# Fitting a minibinder to the strands and helices of a nuclease-like domain

An exposed β-strand presents backbone groups that need hydrogen-bond partners, while the side chains around it need suitable neighbors, greasy or polar. A binder has to repay both for the water it displaces. This was the problem posed by a site on a bacterial endonuclease/exonuclease/phosphatase domain-containing protein.

Target sequence: MAHEEIDLKNPKSNRKNAGFSDAEREKMTALLAAGFTDTWRHFYPQTADVYSWWSYRFNARKNNAGWRIDYFITSQDLTNRLQNAFIYTDIMGSDHCPVGLTWDCPSEQ

Starting 77-residue minibinder: GKAELEKYRSNESKEEIKEEIKKVIPNEKVKEILLDMLDIEPDLSIAPVFKIKKGEVVALGLSGGKAKSIFYIRKIN

Predicted complex (target, then binder):
Amino acid sequence: MAHEEIDLKNPKSNRKNAGFSDAEREKMTALLAAGFTDTWRHFYPQTADVYSWWSYRFNARKNNAGWRIDYFITSQDLTNRLQNAFIYTDIMGSDHCPVGLTWDCPSEQ
Amino acid sequence: GKAELEKYRSNESKEEIKEEIKKVIPNEKVKEILLDMLDIEPDLSIAPVFKIKKGEVVALGLSGGKAKSIFYIRKIN
């Protein structure tokens, strides 16, 4: 599921489609409000046109007609320890690209 | 650095995913939200990346669609 209009190329035409329905978006909002962070969006709050998935149909990947539907979602008390988040858009081989997270795991000492 | 565990969509049924969520997510509000998401989105995959301690969920991998996703996580020190 994509969360907000910035998270997919064609939000208006997908408003009622699976992956971007009001019900799905409301549940993502509720999850984040329950004390979780959308990690990639945390680091890149205004960055548009970056996605993790493209349909194999209609040259979607070539045209970047994609969706951000792959997430690391972390508890908010972890947010200070997040170093960066990544979407590896240039890695081919699937209709998804990989996503990454780096975090500062403290020692118990 | 080193590459960490990747997570991809498995062949697990929606019921198997729900049972894992019930087992590892102790916060009742969070659990309800995640279970509802699975009912709304049939292809959603949810994978706890870290074990929960004292009712906290540290990290989740969420992925939509039928194909498997690859997740990388790296601990720094």

All structures and effects here were computed, and none was confirmed by experiment. Each mutant was built from the best design so far and compared with it, and only improvements were carried forward.

## V58P

Binder V58, in strand 3, made a backbone hydrogen bond with target S75 and rested against L78. Proline was predicted to be neutral here, so the starting design stayed. Both contacts survived, suggesting that the bond did not need the amide hydrogen that proline lacks.

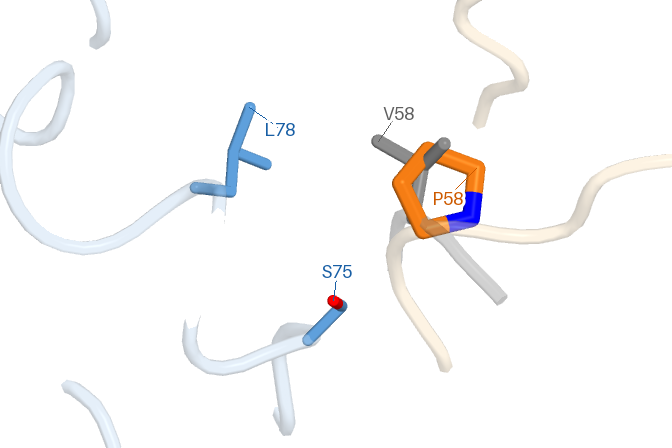
V58P beside target S75 and L78, with the old side chain gray, the new one orange and target residues blue. These views use one predicted model apiece and draw its polar contacts as dashes; the text follows the consensus of the predictions, so the two can differ.

## M37S/L60I/I73M

Binder M37, in helix 2, lay against target M1, K27, M28 and L31. L60 in strand 3 paired with the backbone of target I73, while the binder's own I73, in strand 4, touched target F72, L101 and W103. Together the substitutions were predicted to be deleterious. The mutant could not be placed reliably; lost hydrophobic packing was a plausible cause, but no substitution could be singled out.

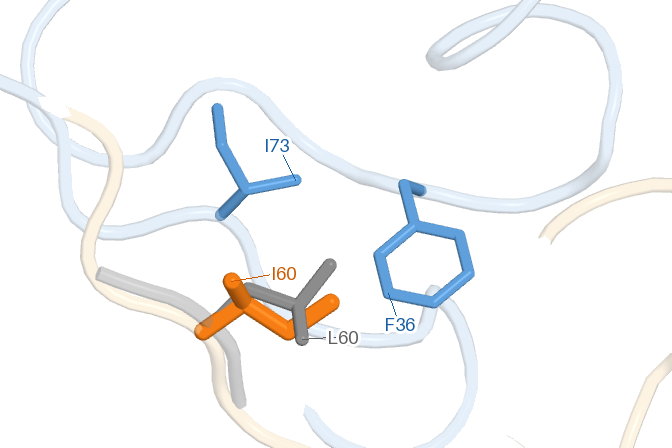
L60I with target F36 and I73.

## D36H/I40Y/E56N

In binder helix 2, D36 formed a salt bridge with target K27, and I40 touched target A23, E24 and K27. Loop residue E56 had no lasting partner. This combination was predicted to be harmful and gave no dependable binding geometry. Losing the charge pair or crowding the target helix may have contributed.

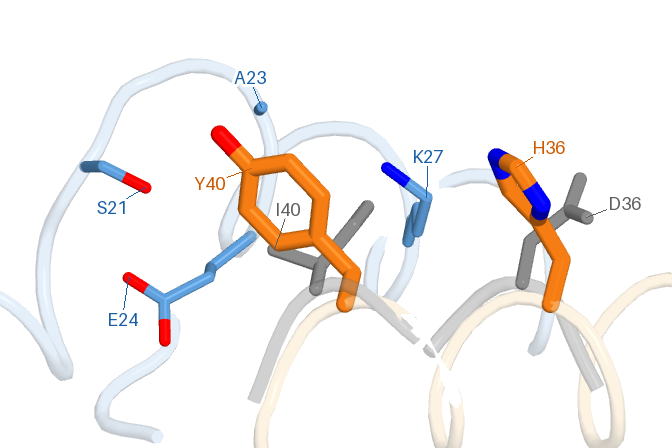
I40Y and D36H with target S21, A23, E24 and K27.

## K75F

At the end of binder strand 4, K75 touched target C105. Phenylalanine was predicted to be beneficial and was carried forward. It reached target W103 as well as C105, and binder A59 also settled against W103. Fuller burial of that tryptophan probably helped.

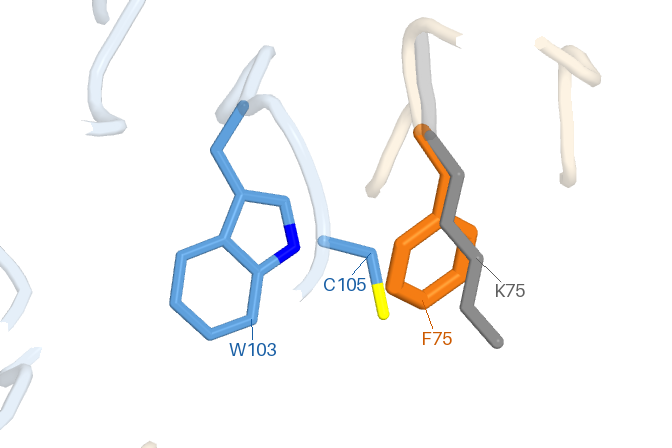
K75F with target W103 and C105.

## I52N

Binder I52, in a loop, only grazed target P106. The change to asparagine was predicted to be helpful, and it joined K75F in the best design so far. N52 made no persistent target contact, although binder I76 gained a backbone hydrogen bond with target C105. The contacts gave no clear explanation; a polar residue may simply have suited an exposed loop.

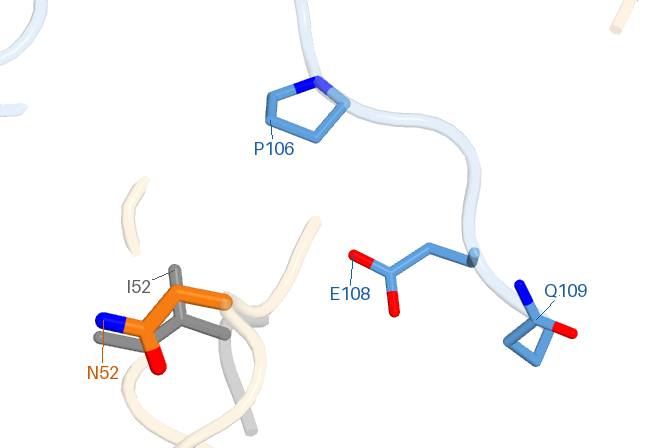
I52N with target P106, E108 and Q109.

## R74E

In binder strand 4, R74 paired with the backbone of target L101 and W103 and leaned on T102. Reversing its charge was predicted to be deleterious. Glutamate kept all these contacts, so they did not explain the result, though the target's overall negative charge might have.

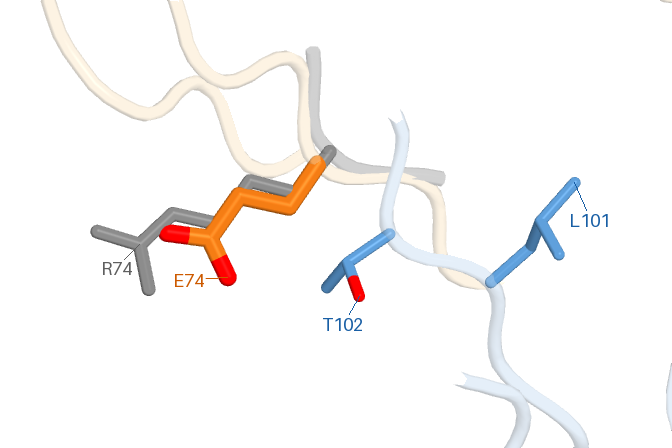
R74E with target L101 and T102.

## F71Y

Binder F71, also in strand 4, nestled among target D70, Y71, F72 and V99. Adding a hydroxyl was predicted to be harmful. The tyrosine retained only target F72, and binder S69 lost contact with target H96 and C97. The longer, more polar ring apparently fitted this patch poorly.

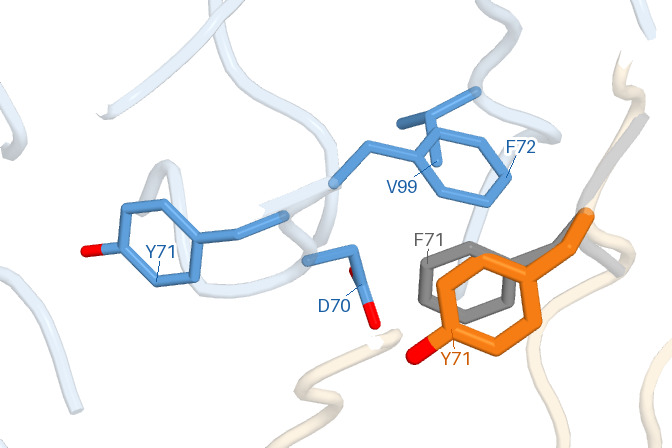
Binder F71Y with target D70, Y71, F72 and V99.

## R74P

Binder R74, with its backbone bonds to target L101 and W103, was next replaced by proline. The predicted effect was deleterious. Contact with target T102 remained, but those bonds vanished, as did the one between binder I76 and target W103. Proline cannot donate a backbone hydrogen bond and probably disrupted the strand pairing.

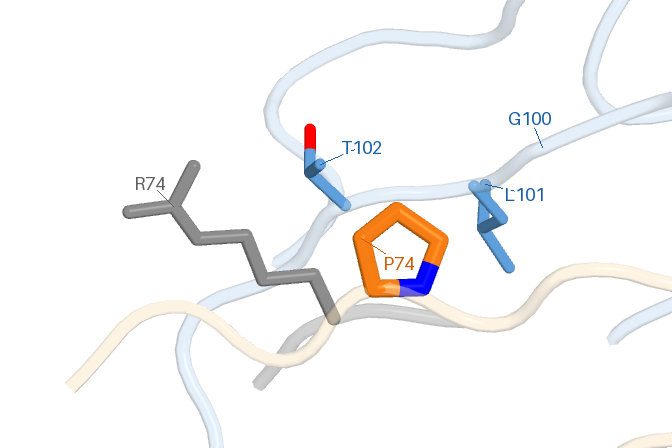
R74P with target G100, L101 and T102.

## A67T

From a binder loop, A67 made a backbone hydrogen bond to target H96. Threonine was predicted to be harmless but no improvement, and was not kept. It hydrogen-bonded to target D95 and H96 and touched D95. Such bonds may only have replaced those already made with water.

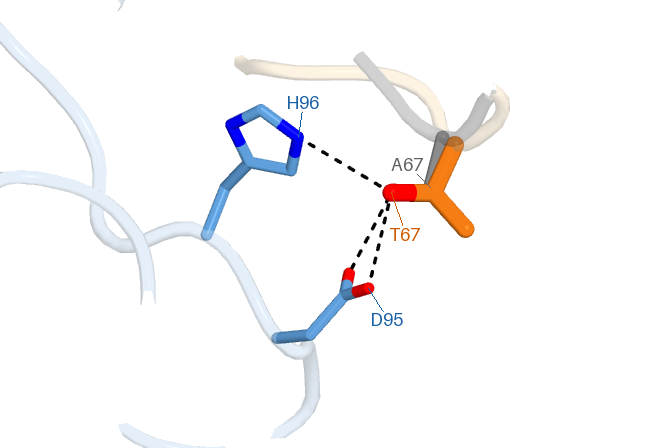
A67T with target D95 and H96.

## A59R

The methyl group of binder A59, in strand 3, sat against target W103. Arginine was predicted to be strongly deleterious, and no trustworthy complex emerged. There was probably no room for a long, charged side chain beside the tryptophan.

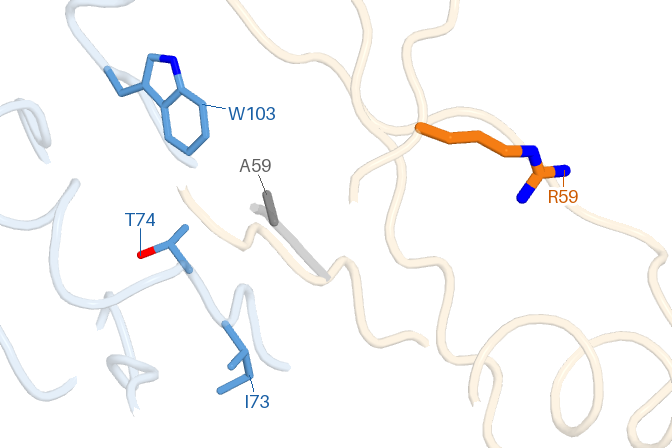
A59R laid onto the earlier design's pose, with target I73, T74 and W103.

## E41S/I70T/F71A

Binder loop residue E41 touched and hydrogen-bonded to target M1, but sat near the like charge of target E24. Binder I70 paired with the backbone of target V99, and F71 covered target D70, Y71, F72 and V99. The set was predicted to be neutral and was not adopted.

S41 hydrogen-bonded to target E24, T70 lost the backbone pairing, and A71 touched only target F72. Relief of charge repulsion may have offset the losses in strand 4, so the result did not show that each substitution was harmless alone.

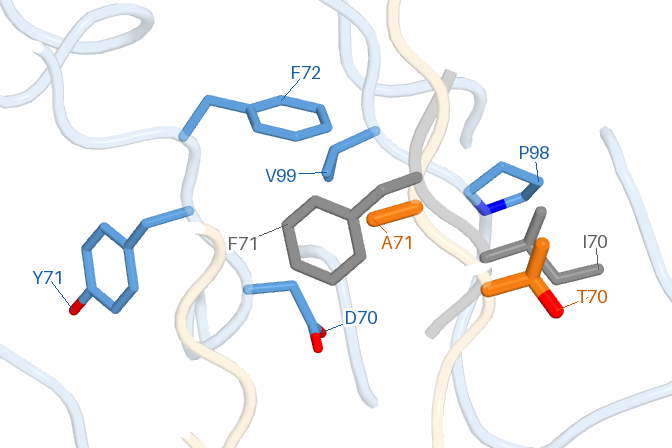
Binder F71A and I70T with target D70, Y71, F72, P98 and V99.

## L60H

Binder L60 met the target through a backbone bond with I73. Histidine here was predicted to be very harmful, leaving the binder's placement uncertain. The leucine side chain may have supported the binder's own core in a way that a polar ring could not.

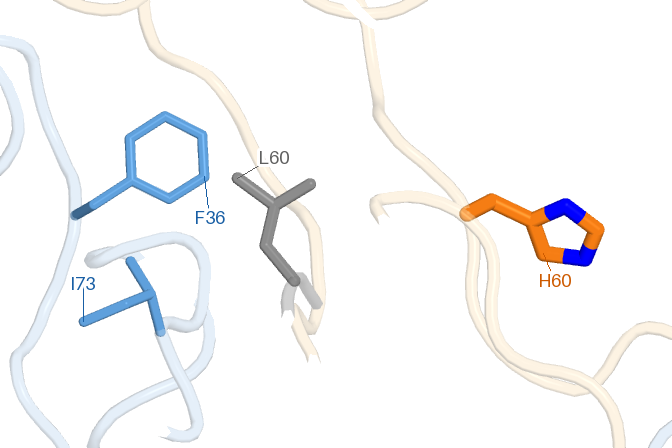
L60H laid onto the earlier design's pose, with target F36 and I73.

## L60Y

The same leucine, paired with target I73, then became tyrosine, which was predicted to be deleterious. Y60 kept the bond and reached target F36, while binder I76 lost its backbone bond with target C105. As with histidine, a polar ring perhaps disturbed the packing around strand 3, despite the added contact.

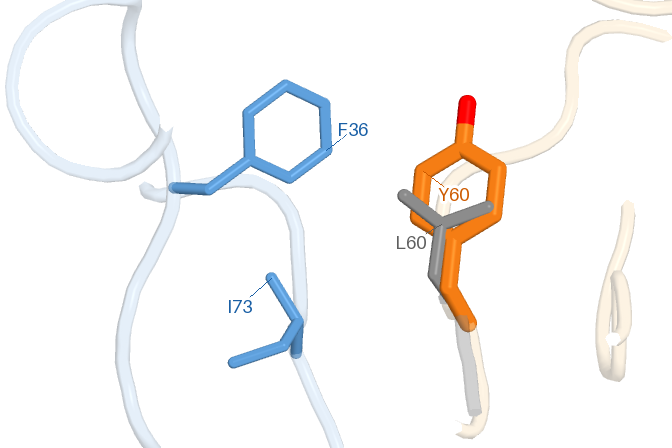
L60Y with target F36 and I73.

## F71M

Methionine replaced binder F71 in the patch formed by target D70, Y71, F72 and V99. The substitution was predicted to be severely deleterious. M71 still touched all but D70, yet binder V49 lost target F72 and binder F50 lost target W103. A flexible chain may have supported its neighbors less well than the ring, though the contacts did not fully explain so large a penalty.

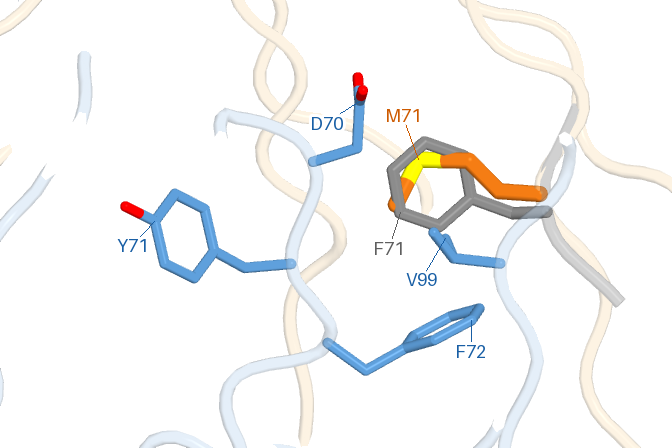
Binder F71M with target D70, Y71, F72 and V99.

## E41S/G61V/F75K

Binder E41 lay against target M1 and near E24, G61 in strand 3 just brushed target Y71, and F75 covered target W103 and C105. The combination, which restored the original K75, was predicted to be beneficial and became the best design so far.

S41 hydrogen-bonded to target E24, and binder L44 picked up target M1. V61 met target F72 as binder V49 left it, and K75 gave up target W103. Less repulsion and new strand packing plausibly outweighed those losses, but no substitution's share was isolated.

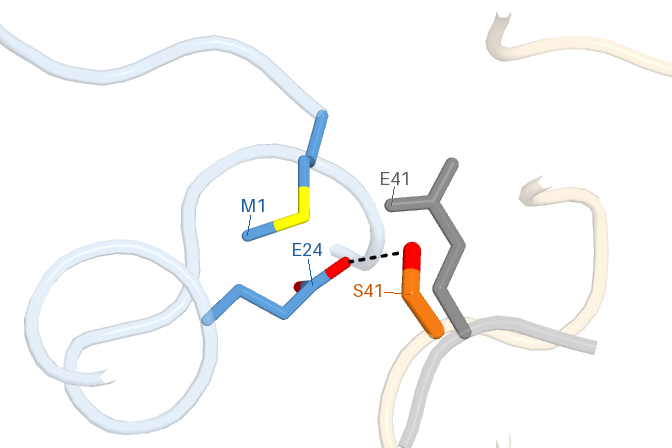
E41S with target M1 and E24.

## S41R/I70L/F71L

Binder S41 hydrogen-bonded to target E24, I70 paired with target V99, and F71 filled the patch around target F72. Changing all three was predicted to be harmful. R41 formed a salt bridge with target E24, but the backbone bond to target V99 moved from binder position 70 to L71, which now touched target P98. Strand 4 had apparently slipped, perhaps costing more than the salt bridge returned.

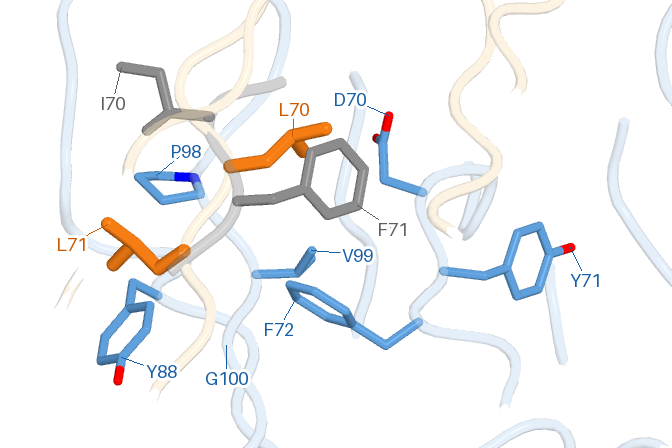
Binder F71L and I70L with target D70, Y71, F72, Y88, P98, V99 and G100.

## L62F/A67L/Y72F

Binder L62, in strand 3, touched target M28, Y71 and I73 and paired with the Y71 backbone. A67 bonded to target H96, while binder Y72 touched target P98 and paired with V99 and L101. This mutant was predicted to be highly deleterious. The binder adopted a different pose, in which none of the new residues held a stable target contact. Crowding at position 62 was one possible cause, untested alone.

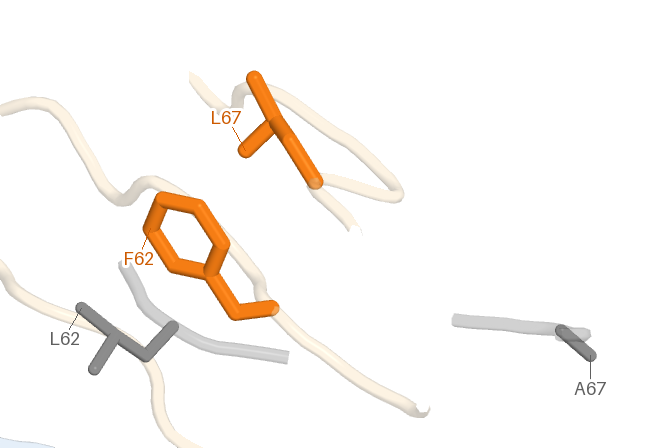
L62F and A67L, with the old binder laid onto the new pose and no target residue close enough to draw.

## I40E/F50G/K51P

Binder I40 rested on target A23, E24 and K27. In strand 2, F50 touched target W103 and K51 skimmed target Q109. A very harmful effect was predicted. E40 kept only faint contact with target A23 and E24, and G50 and P51 had no regular partners. Repulsion from E24, the missing ring and a destabilized strand could each have contributed.

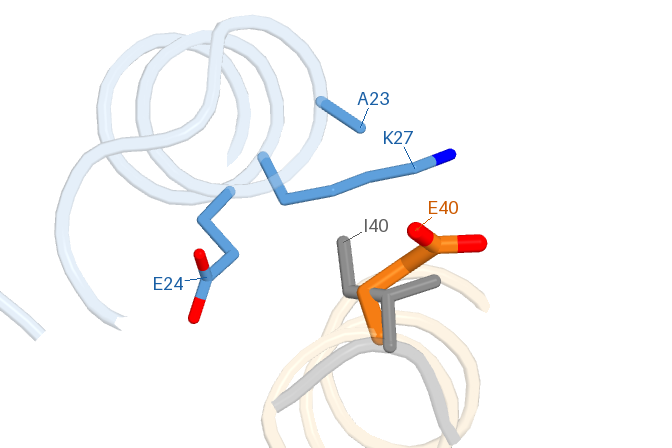
I40E with target A23, E24 and K27.

## S41E/F50I/F71D

Binder S41 bonded to target E24, F50 lay on target W103, and F71 contacted target D70, Y71, F72 and V99. These substitutions were predicted to be deleterious together. I50 kept W103, but E41 again faced the like charge of target E24. D71 touched target P98 and paired with V99, suggesting another strand shift, perhaps to keep its charge out of a largely hydrophobic patch.

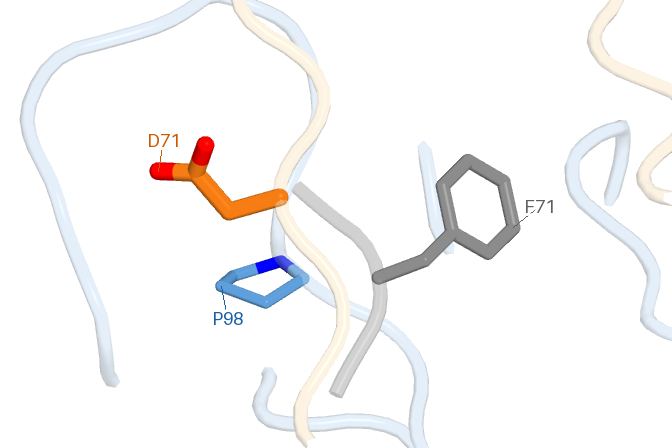
F71D with target P98, the old binder laid onto the new pose.

## The final design: E41S/I52N/G61V

The best design overall came from the E41S/G61V/F75K mutant. It differed from the start by E41S/I52N/G61V, a combination predicted to be strongly beneficial, and its interface was modelled with confidence.

Final sequence: GKAELEKYRSNESKEEIKEEIKKVIPNEKVKEILLDMLDISPDLSIAPVFKNKKGEVVALVLSGGKAKSIFYIRKIN

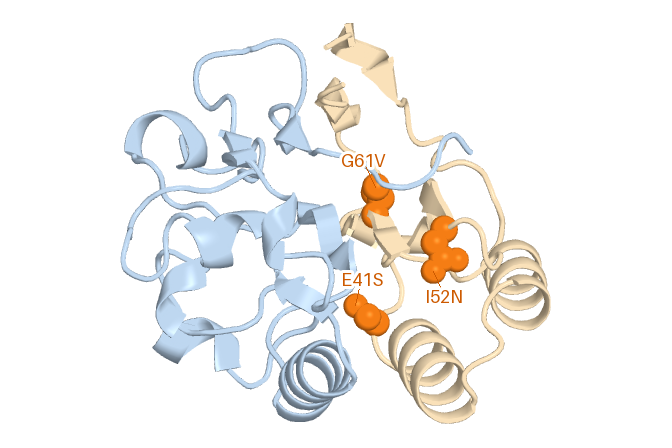
The final complex, with the target pale blue, the binder pale orange and side chains that differ from the start as orange spheres.

## What this target wanted from a binder

The predictions favored backbone pairing along two target strands. Binder V58, L60, L62 and G64 paired with target S75, I73, Y71 and I69, while binder I70, Y72, R74 and I76 ran along target V99, L101 and W103. Proline was tolerated at binder position 58 but not at 74, where arginine also outperformed glutamate.

Around this framework, the preferred binder side chains were hydrophobic and closely sized: alanine at 59, leucine at 60 and phenylalanine at 71, where alanine was tolerated only alongside other substitutions. Binder F50, V61, L62 and I73 covered the target's aromatic residues, although they were varied only in combinations.

Binder helix 2 offered nonpolar V30, I33, L34, M37 and I40, with D36 opposite target K27. The best design also had a small, uncharged hydrogen-bonding residue at 41 and a polar one at 52. The predictions argued against acids facing target E24, a bulky charge at binder position 59, polar rings at 60 or 71, and extra contacts gained at the expense of strand pairing.